# Design review: an antibody Fv against a P-II family protein

The target was a member of the nitrogen regulatory protein P-II family.

Target sequence: MSIDRKYDLIVTIINHGDSDIVMEAAKGAGATGGTVLTARGLGSKEAEKFFGISIQPEKEVVLIVVKKDIKKDIMHAVCNAAGLNTKASGISFSLPIDDVIGIASIEKF

Starting design: VH: QVQLVQSGAEVKKPGSSVKVSCKASGGTINYHAVNWVRQAPGQGLEWMGGIIPKYGTTNYAQKFQGRVTITADKSTSTAYMELSSLRSEDTAVYYCARDFYAGNLESSNFDVWGQGTTVTVSS VL: QSVLTQPPSASGTPGQRVTISCSGSSSNIGSNGVNWYQQLPGTAPKLLIYDNDYRKSGVPDRFSGSKSGTSASLAISGLQSEDEADYYCAAWDSSLNAAVFGGGIKLTVL

Computed backbone of the complex, before any changes:
Amino acid sequence: MSIDRKYDLIVTIINHGDSDIVMEAAKGAGATGGTVLTARGLGSKEAEKFFGISIQPEKEVVLIVVKKDIKKDIMHAVCNAAGLNTKASGISFSLPIDDVIGIASIEKF
Amino acid sequence: QVQLVQSGAEVKKPGSSVKVSCKASGGTINYHAVNWVRQAPGQGLEWMGGIIPKYGTTNYAQKFQGRVTITADKSTSTAYMELSSLRSEDTAVYYCARDFYAGNLESSNFDVWGQGTTVTVSS
Amino acid sequence: QSVLTQPPSASGTPGQRVTISCSGSSSNIGSNGVNWYQQLPGTAPKLLIYDNDYRKSGVPDRFSGSKSGTSASLAISGLQSEDEADYYCAAWDSSLNAAVFGGGIKLTVL
């Protein structure tokens, strides 16, 4: 039970080039900003053919610290913008944040 | 938070045109559909059409096809709705509303609404 | 005349549960998400529920939505006097290529 936790981290793993519309969708739903990491996806050709998963070497990971009470709206906006419920093109999930330092900078955005 | 501020009330004669503006403040609406919905006195909500400013794509309700023109100015985050050949039954409050989902003009999830613009058509 | 059908009115007493219905077709509610709007007198509509049952941030958890086939419902538990308003269902209609609304239902809190 996390009674004092006020923030969650949304992690969205998407194809290269999609982070702009994802961040705009997140901001539209109440996010103040986020961090984009470049990444490389690792998969197999057999998994791609068998499960219909597209294997692309270039990925972006979008990290968004959000207040818990607006997290669901932000995740829905991000999921829609990234097309995550079409072909298995990516994933989005959230984690509770135990402690946050520097949160005043996040809220000032 | 994005807010939508509309132009002021208008009184028009039959046969004329009206152009209502809808300006976003506190953010941009360029990736989101801006929809126009009207409400005649004592009546329900009626969708007229929408635009995604970034792409310039529009969609119009069949009833208003040929009379309504929806445009946007991305640099000012402002959308416009122009209704021509006005009749008395066009008397209504005209709302602009943002779709919650970015990039989606085929949706009815309007989460931010302007304050409404009263248009009165009388002779 | 509205594409989605709602009864014209409903009523309840404080603390009760009220269910507001909306009926459509396969081209709208049957294939697309349903939204619910609250409109207080003299104000713009407010989005309560999107995509059938997702509550917009800031909306009290006593509001809930559901959908079955071509019909949808908005439930309000623990009814309060400030819930007195007009309520509209909405959906995208793929045949009309348009957003469509119900005719609205006036909820009175007695």
């Amino acid at each position: 039970m996390s009674i004092d936790r006020k923030y969650d981290l949304i992690v969205t793993i998407i194809n290269h080039g999609d982070s702009d519309i994802v961040m705009e969708a997140a901001k539209g739903a109440g996010a103040t900003g986020g961090t984009v990491l470049t990444a490389r996806g690792l998969g197999s050709k057999e998994a791609e053919k068998f499960f219909g998963i597209s294997i692309q070497p270039e990925k972006e990971v979008v990290l968004i610290v959000v207040k818990k009470d607006i997290k669901k709206d932000i995740m829905h906006a991000v999921c829609n913008a990234a097309g995550l419920n079409t072909k298995a093109s990516g994933i989005s999930f959230s984690l509770p944040i135990d402690d946050v330092i520097g949160i005043a900078s996040i809220e000032k955005f | 938070q994005v807010q939508l501020v509309q132009s002021g009330a208008e009184v028009k004669k039959p046969g004329s045109s009206v152009k209502v503006s809808c300006k976003a403040s506190g953010g941009t609406i360029n990736y989101h559909a801006v929809n126009w919905v009207r409400q005649a006195p004592g009546q329900g909500l009626e969708w007229m059409g929408g635009i995604i400013p970034k792409y310039g794509t529009t969609n119009y309700a069949q009833k208003f096809q040929g009379r309504v023109t929806i445009t946007a100015d991305k640099s000012t985050s402002t959308a416009y709705m122009e209704l021509s050949s006005l009749r008395s039954e066009d008397t209504a409050v005209y709302y602009c509303a943002r779709d919650f989902y970015a990039g989606n003009l085929e949706s009815s999830n309007f989460d931010v609404w302007g304050q409404g613009t009263t248009v009165t058509v009388s002779s | 005349q509205s594409v989605l059908t709602q009864p014209p009115s409903a009523s309840g007493t404080p603390g009760q549960r009220v269910t507001i219905s909306c009926s459509g077709s396969s081209s709208n509610i049957g294939s697309n998400g349903v939204n619910w709007y609250q409109q207080l007198p003299g104000t713009a509509p407010k989005l309560l529920i999107y995509d059938n049952d997702y509550r917009k941030s800031g909306v009290p958890d006593r509001f809930s939505g559901s959908k079955s086939g071509t019909s949808a419902s908005l439930a309000i538990s623990g009814l309060q006097s400030e819930d007195e308003a007009d309520y509209y269902c909405a959906a995208w209609d793929s045949s009309l290529n348009a957003a469509v609304f119900g005719g609205g239902i006036k909820l009175t809190v007695l």

All structures were predicted, and all binding outcomes were computed from their interfaces rather than measured.

## The light chain at target Asp73

Round 1 combined heavy Y31H with light Y50H (numbered sequentially along each chain). Heavy Tyr31 had rested against target Ile21 and Glu24, while light Tyr50, a framework residue, had hydrogen-bonded to target Asp73 and leaned on His76. The variant's predicted grip on the target loosened sharply, so the starting design remained the running best. No reliable pose emerged from which to read new contacts. Histidine is shorter than tyrosine and may have fallen short at either site, but the two effects could not be separated.

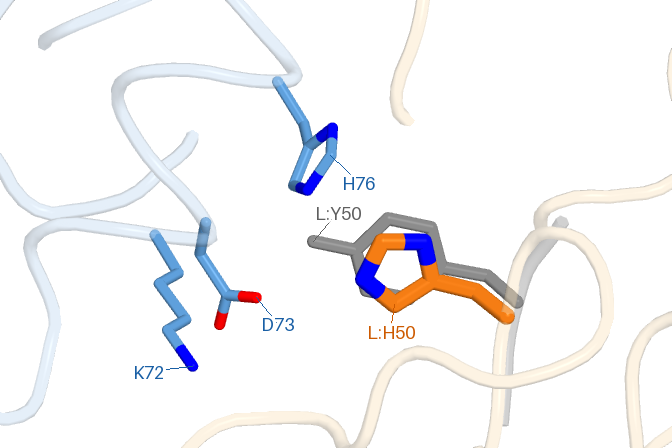
Light Y50H is overlaid on the earlier design's pose, with the old side chain in gray, the new one in orange, and target Lys72, Asp73 and His76 in blue. The close-ups each come from a single predicted structure, whose polar contacts are dashed; only those that persist from model to model count as bonds in the text.

Round 2 made light K56H alone, replacing a lysine that lay against target Asp73 and formed a salt bridge with it. The modelled complex bound far less tightly than the running best. The binder could not be placed with confidence. Histidine has less reach than lysine and is mostly uncharged at neutral pH, so loss of the salt bridge was the likely cause.

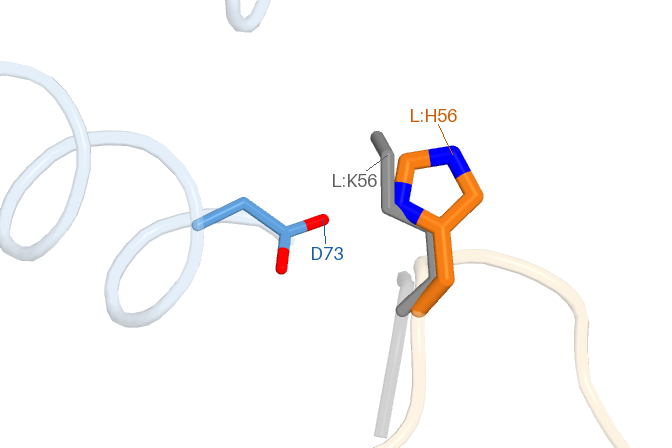
Light K56H is shown beside target Asp73.

## The heavy loops along target Ile21 to Gly28

Round 3 brought together heavy A102K, heavy N104V and light S57D. Heavy Ala102 had sat against target Ala25, and heavy Asn104 had grazed target Asn80. Light Ser57 had touched target Ile70, hydrogen-bonded to the backbone of Asp69 and used its own backbone to bond to Asp73. Introducing these mutations greatly decreased the predicted affinity. With no dependable pose, the cause stayed open: lysine may have been too long for the alanine's space, or the new aspartate may have been repelled by target Asp69 and Asp73.

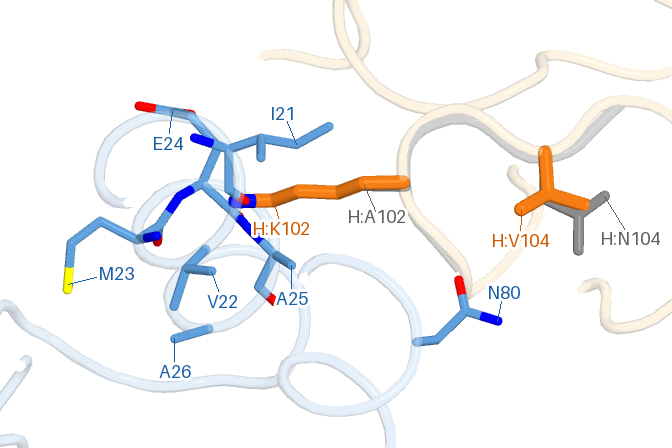
Heavy A102K and N104V are overlaid on the earlier pose, near target Ile21, Glu24, Ala25 and Asn80.

Round 4 tried heavy H32F, A102P and S107G. His32 had brushed target Glu24 and Gly28, Ala102 had met target Ala25, and Ser107 had made no lasting contact. The computed grip became much looser, and the binder's position was uncertain. Proline restricts a backbone and glycine frees it, so either could have reshaped CDR-H3, though no mutation was isolated.

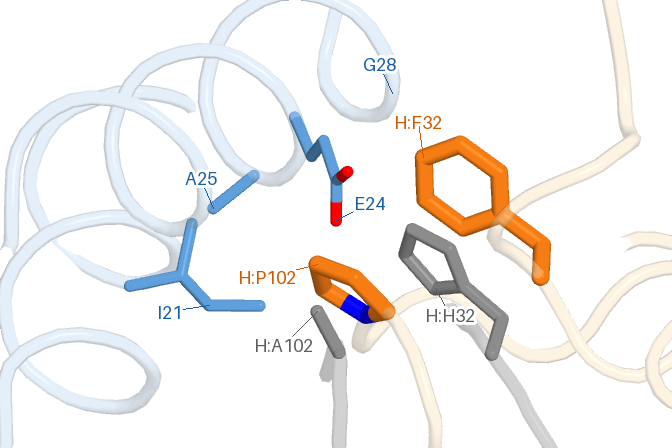
Heavy A102P and H32F appear with target Ile21, Glu24, Ala25 and Gly28.

Round 5 made heavy Y55S, at a CDR-H2 tyrosine that only skimmed target Ile21. The complex was predicted to bind much less tightly than the running best, and it gave no trustworthy pose. So faint a contact did not explain so large a loss. The ring may have helped support the surrounding loops in this design.

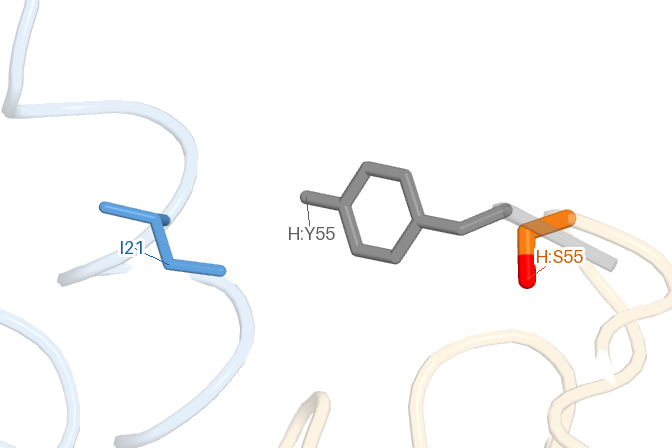
Heavy Y55S is shown near target Ile21.

## Around target Gly28, Asp73 and His76

Round 6 paired heavy R98S with light Y54Q. Heavy Arg98 had lain against target Gly28 and hydrogen-bonded to its backbone, and light Tyr54 had rested on target His76. Introducing the pair lowered the expected affinity steeply, leaving no credible pose. Serine was probably too short to replace the arginine's bond, and glutamine offered no ring to the target histidine. Either could have accounted for the loss.

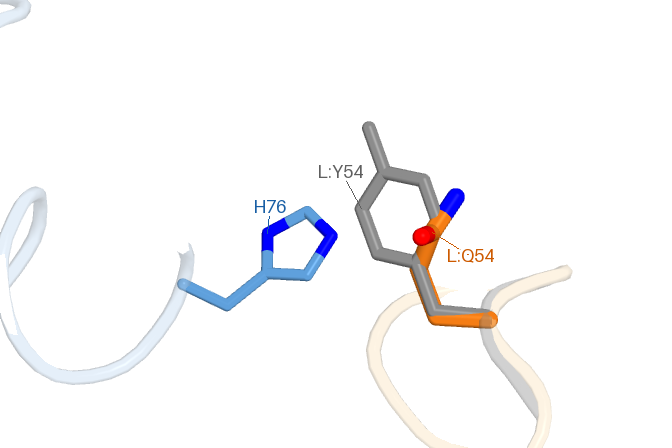
Light Y54Q is superimposed on the earlier pose beside target His76.

Round 7 made light Y50Q alone, at the tyrosine that engaged target Asp73 and His76. The modelled grip slackened greatly, and new contacts could not be assigned. Glutamine can also form hydrogen bonds, which suggested that polarity was not enough here without tyrosine's reach or flat surface.

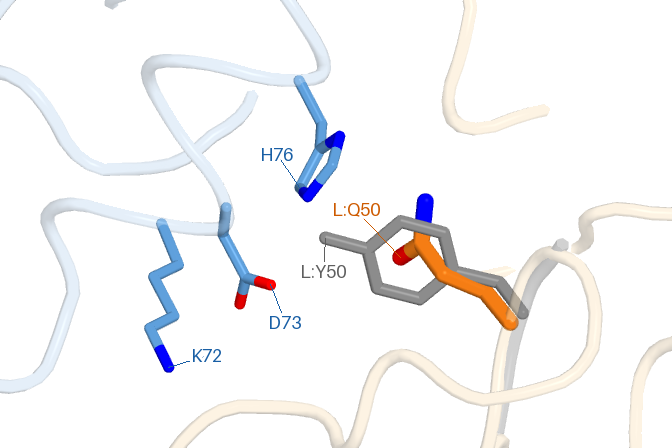
Light Y50Q is overlaid on the earlier pose with target Lys72, Asp73 and His76.

Round 8 combined heavy Y31F and F100Y, removing a hydroxyl from one ring and adding one to another. Tyr31 had contacted target Ile21 and Glu24, and Phe100 had nestled among target Ala29, Asp73 and Ala77. The computed complex held together far less tightly than the running best and had no well-defined pose. A hydroxyl buried between alanines might have lacked a bonding partner, although the one removed from heavy position 31 could also have mattered.

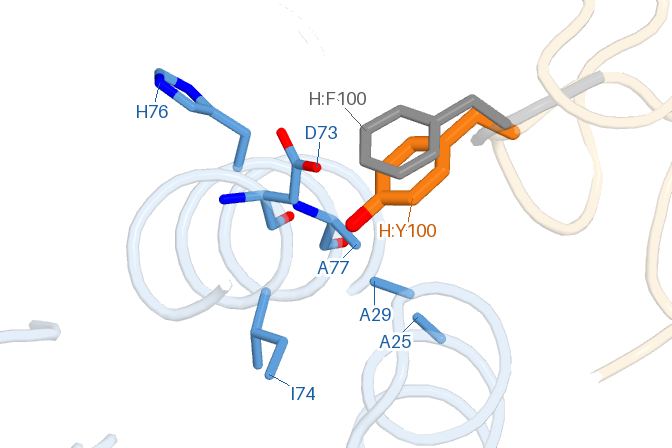
Heavy F100Y is laid onto the earlier pose among target Ala25, Ala29, Asp73 and Ala77.

Round 9 joined heavy R98S to light Y50R, changing the arginine that bonded to target Gly28 and the tyrosine that met target Asp73 and His76. Introducing both cut the predicted affinity severely, and the starting design was still the running best. An arginine at light position 50 could in principle pair with Asp73, but there was no reliable pose to show it. Giving up either original hydrogen bond may have been costly.

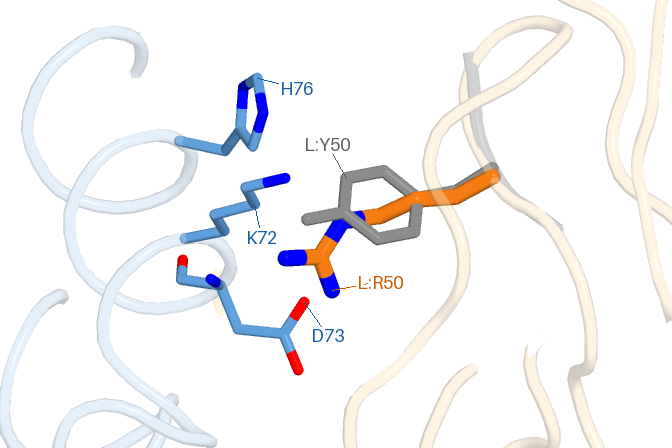
Light Y50R is superimposed on the earlier pose near target Lys72, Asp73 and His76.

## CDR-L2 at target Asp69 and Ile70

Round 10 made light S57H, at the serine that touched target Ile70 and hydrogen-bonded with Asp69 and Asp73. The predicted grip tightened, and this variant became the running best. Light His57 kept the bond to the backbone of target Asp69, the bond from its own backbone to Asp73 and the contact with Ile70. It also settled against Asp69. The ring probably helped by covering more surface while preserving the existing bonds.

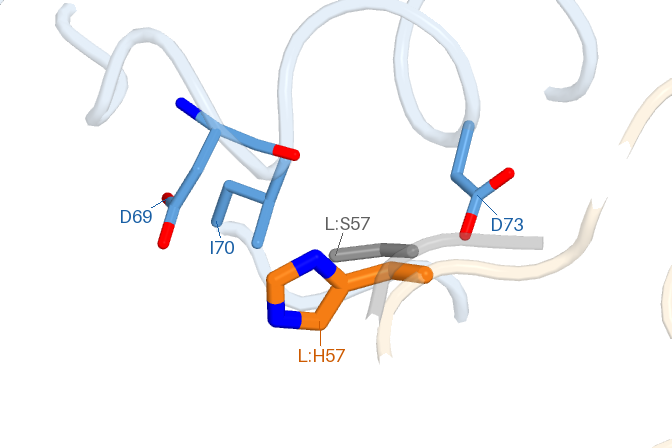
Light S57H is shown with target Asp69, Ile70 and Asp73.

## The heavy loops and their surroundings

Round 11 added heavy T28Q to the design carrying light His57. Thr28 had made only glancing contact with target Glu24. The complex was predicted to bind about as tightly as the running best, and the mutation was not kept. Heavy Gln28 found no steady partner on the target, consistent with a peripheral position that contributed little.

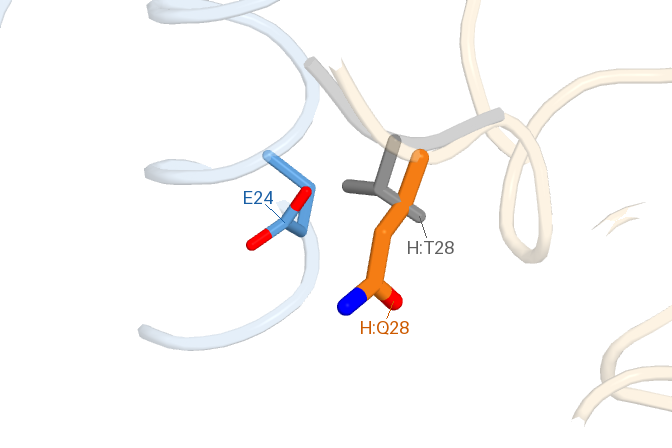
Heavy T28Q appears near target Glu24.

Round 12 tried heavy Y101T and A102I. In the running best, Tyr101 lay across target Ala77 and Asn80, and Ala102 fitted against target Ile21 and Ala25. Introducing these mutations caused a large fall in computed affinity, with no convincing placement of the binder. Threonine may have surrendered the ring's broad contact, or branched isoleucine may have crowded the target helix.

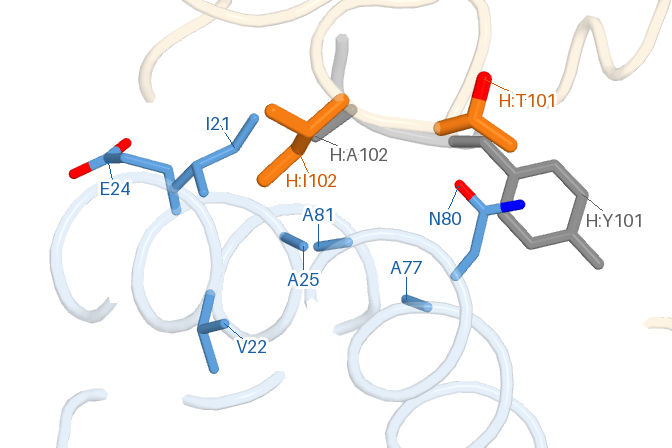
Heavy A102I and Y101T are overlaid on the earlier pose with target Ile21, Ala25, Ala77 and Asn80.

Round 13 repeated heavy Y55S, now with light His57 present and with heavy Tyr55 still just grazing target Ile21. The modelled grip again loosened drastically, and the pose was unresolved. As in round 5, the contacts offered little explanation.

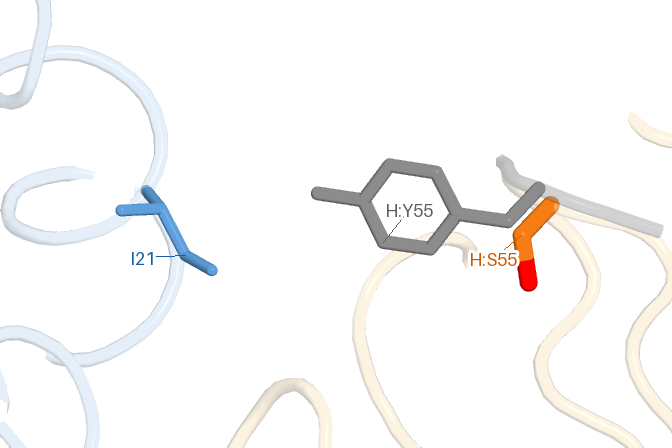
Heavy Y55S is drawn beside target Ile21.

Round 14 combined heavy P53L, heavy D99N and light D53S, at positions with no steady target contact. The predicted complex bound more tightly than the running best, and all three mutations were carried forward. The new residues had no steady contact either, so direct interactions did not explain the gain. Removing two aspartates might have eased repulsion from the target's acidic residues, or replacing the proline might have let CDR-H2 settle differently.

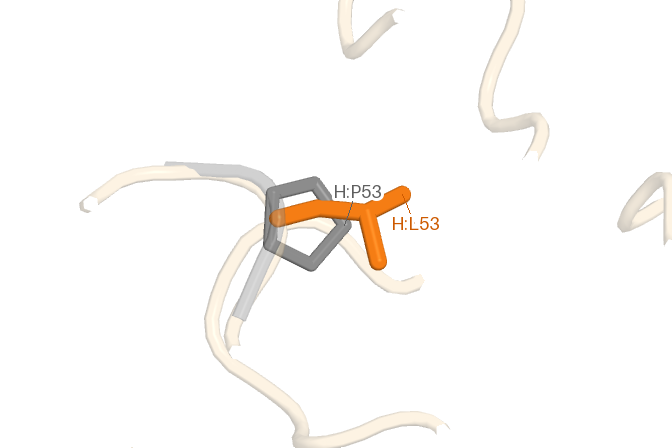
Heavy P53L is shown with no target residue close enough to be drawn.

Round 15 paired heavy H32F with heavy Y55S. His32 had lightly touched target Glu24, Ala25 and Gly28, while Tyr55 by now had no steady target contact. Introducing the pair increased the predicted affinity, making this the running best. Heavy Phe32 pressed against target Glu24, heavy Ser55 made no lasting contact, and heavy Ala102 regained contact with target Ile21.

Closer packing by the phenylalanine was a plausible contributor, but neither mutation was tested alone in this background. Y55S had been very costly twice, so the round 14 mutations, perhaps nearby heavy P53L, may have made the tyrosine dispensable, or Phe32 may have compensated for it. Likewise, the loss in round 4 may have come from the mutations that accompanied H32F there.

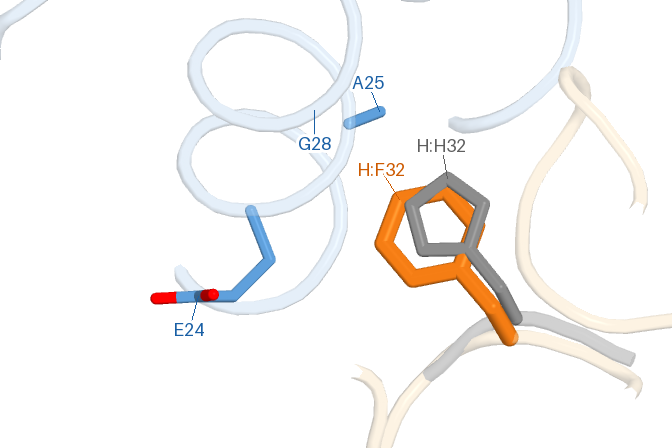
Heavy H32F is shown with target Glu24, Ala25 and Gly28.

## The interface as a whole

The overall best design came from round 15 and carried heavy H32F, P53L, Y55S and D99N with light D53S and S57H. It was predicted to bind far more tightly than the starting design, although confidence in its modelled interface was only moderate.

Final design: VH: QVQLVQSGAEVKKPGSSVKVSCKASGGTINYFAVNWVRQAPGQGLEWMGGIILKSGTTNYAQKFQGRVTITADKSTSTAYMELSSLRSEDTAVYYCARNFYAGNLESSNFDVWGQGTTVTVSS VL: QSVLTQPPSASGTPGQRVTISCSGSSSNIGSNGVNWYQQLPGTAPKLLIYDNSYRKHGVPDRFSGSKSGTSASLAISGLQSEDEADYYCAAWDSSLNAAVFGGGIKLTVL

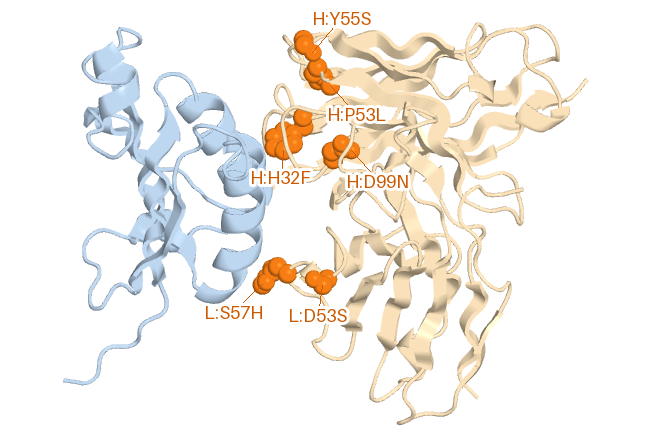
The whole final complex is shown with the target in pale blue, the binder in pale orange and the side chains that differ from the start as orange spheres.

Along the helical stretch from target Asp20 to Ala29, the predictions favored aromatic residues beside a small one. Heavy Tyr31 covered Asp20, Ile21 and Glu24, heavy Phe32 met Glu24, and heavy Ala102 fitted against Ile21 and Ala25. Heavy Arg98 supplied a long hydrogen-bond donor for the Gly28 backbone. Toward target His76, Ala77 and Asn80, the favored designs kept rings at heavy Phe100, heavy Tyr101 and light Tyr54. All these positions were changed only in combinations, so their individual requirements remained inferences.

The clearest evidence came from single mutations around target Asp73. There the predictions favored a hydrogen-bonding tyrosine at light position 50, a positively charged lysine at light 56, and histidine over serine at light 57. They disfavored shorter replacements at light 50 and 56, along with combinations that put bulk or proline at heavy 102, a hydroxyl on heavy Phe100 or an acid at light 57. Positions with little or no target contact also mattered, and the predictions favored keeping heavy Tyr55 unless its replacement by serine came with the final design's other mutations.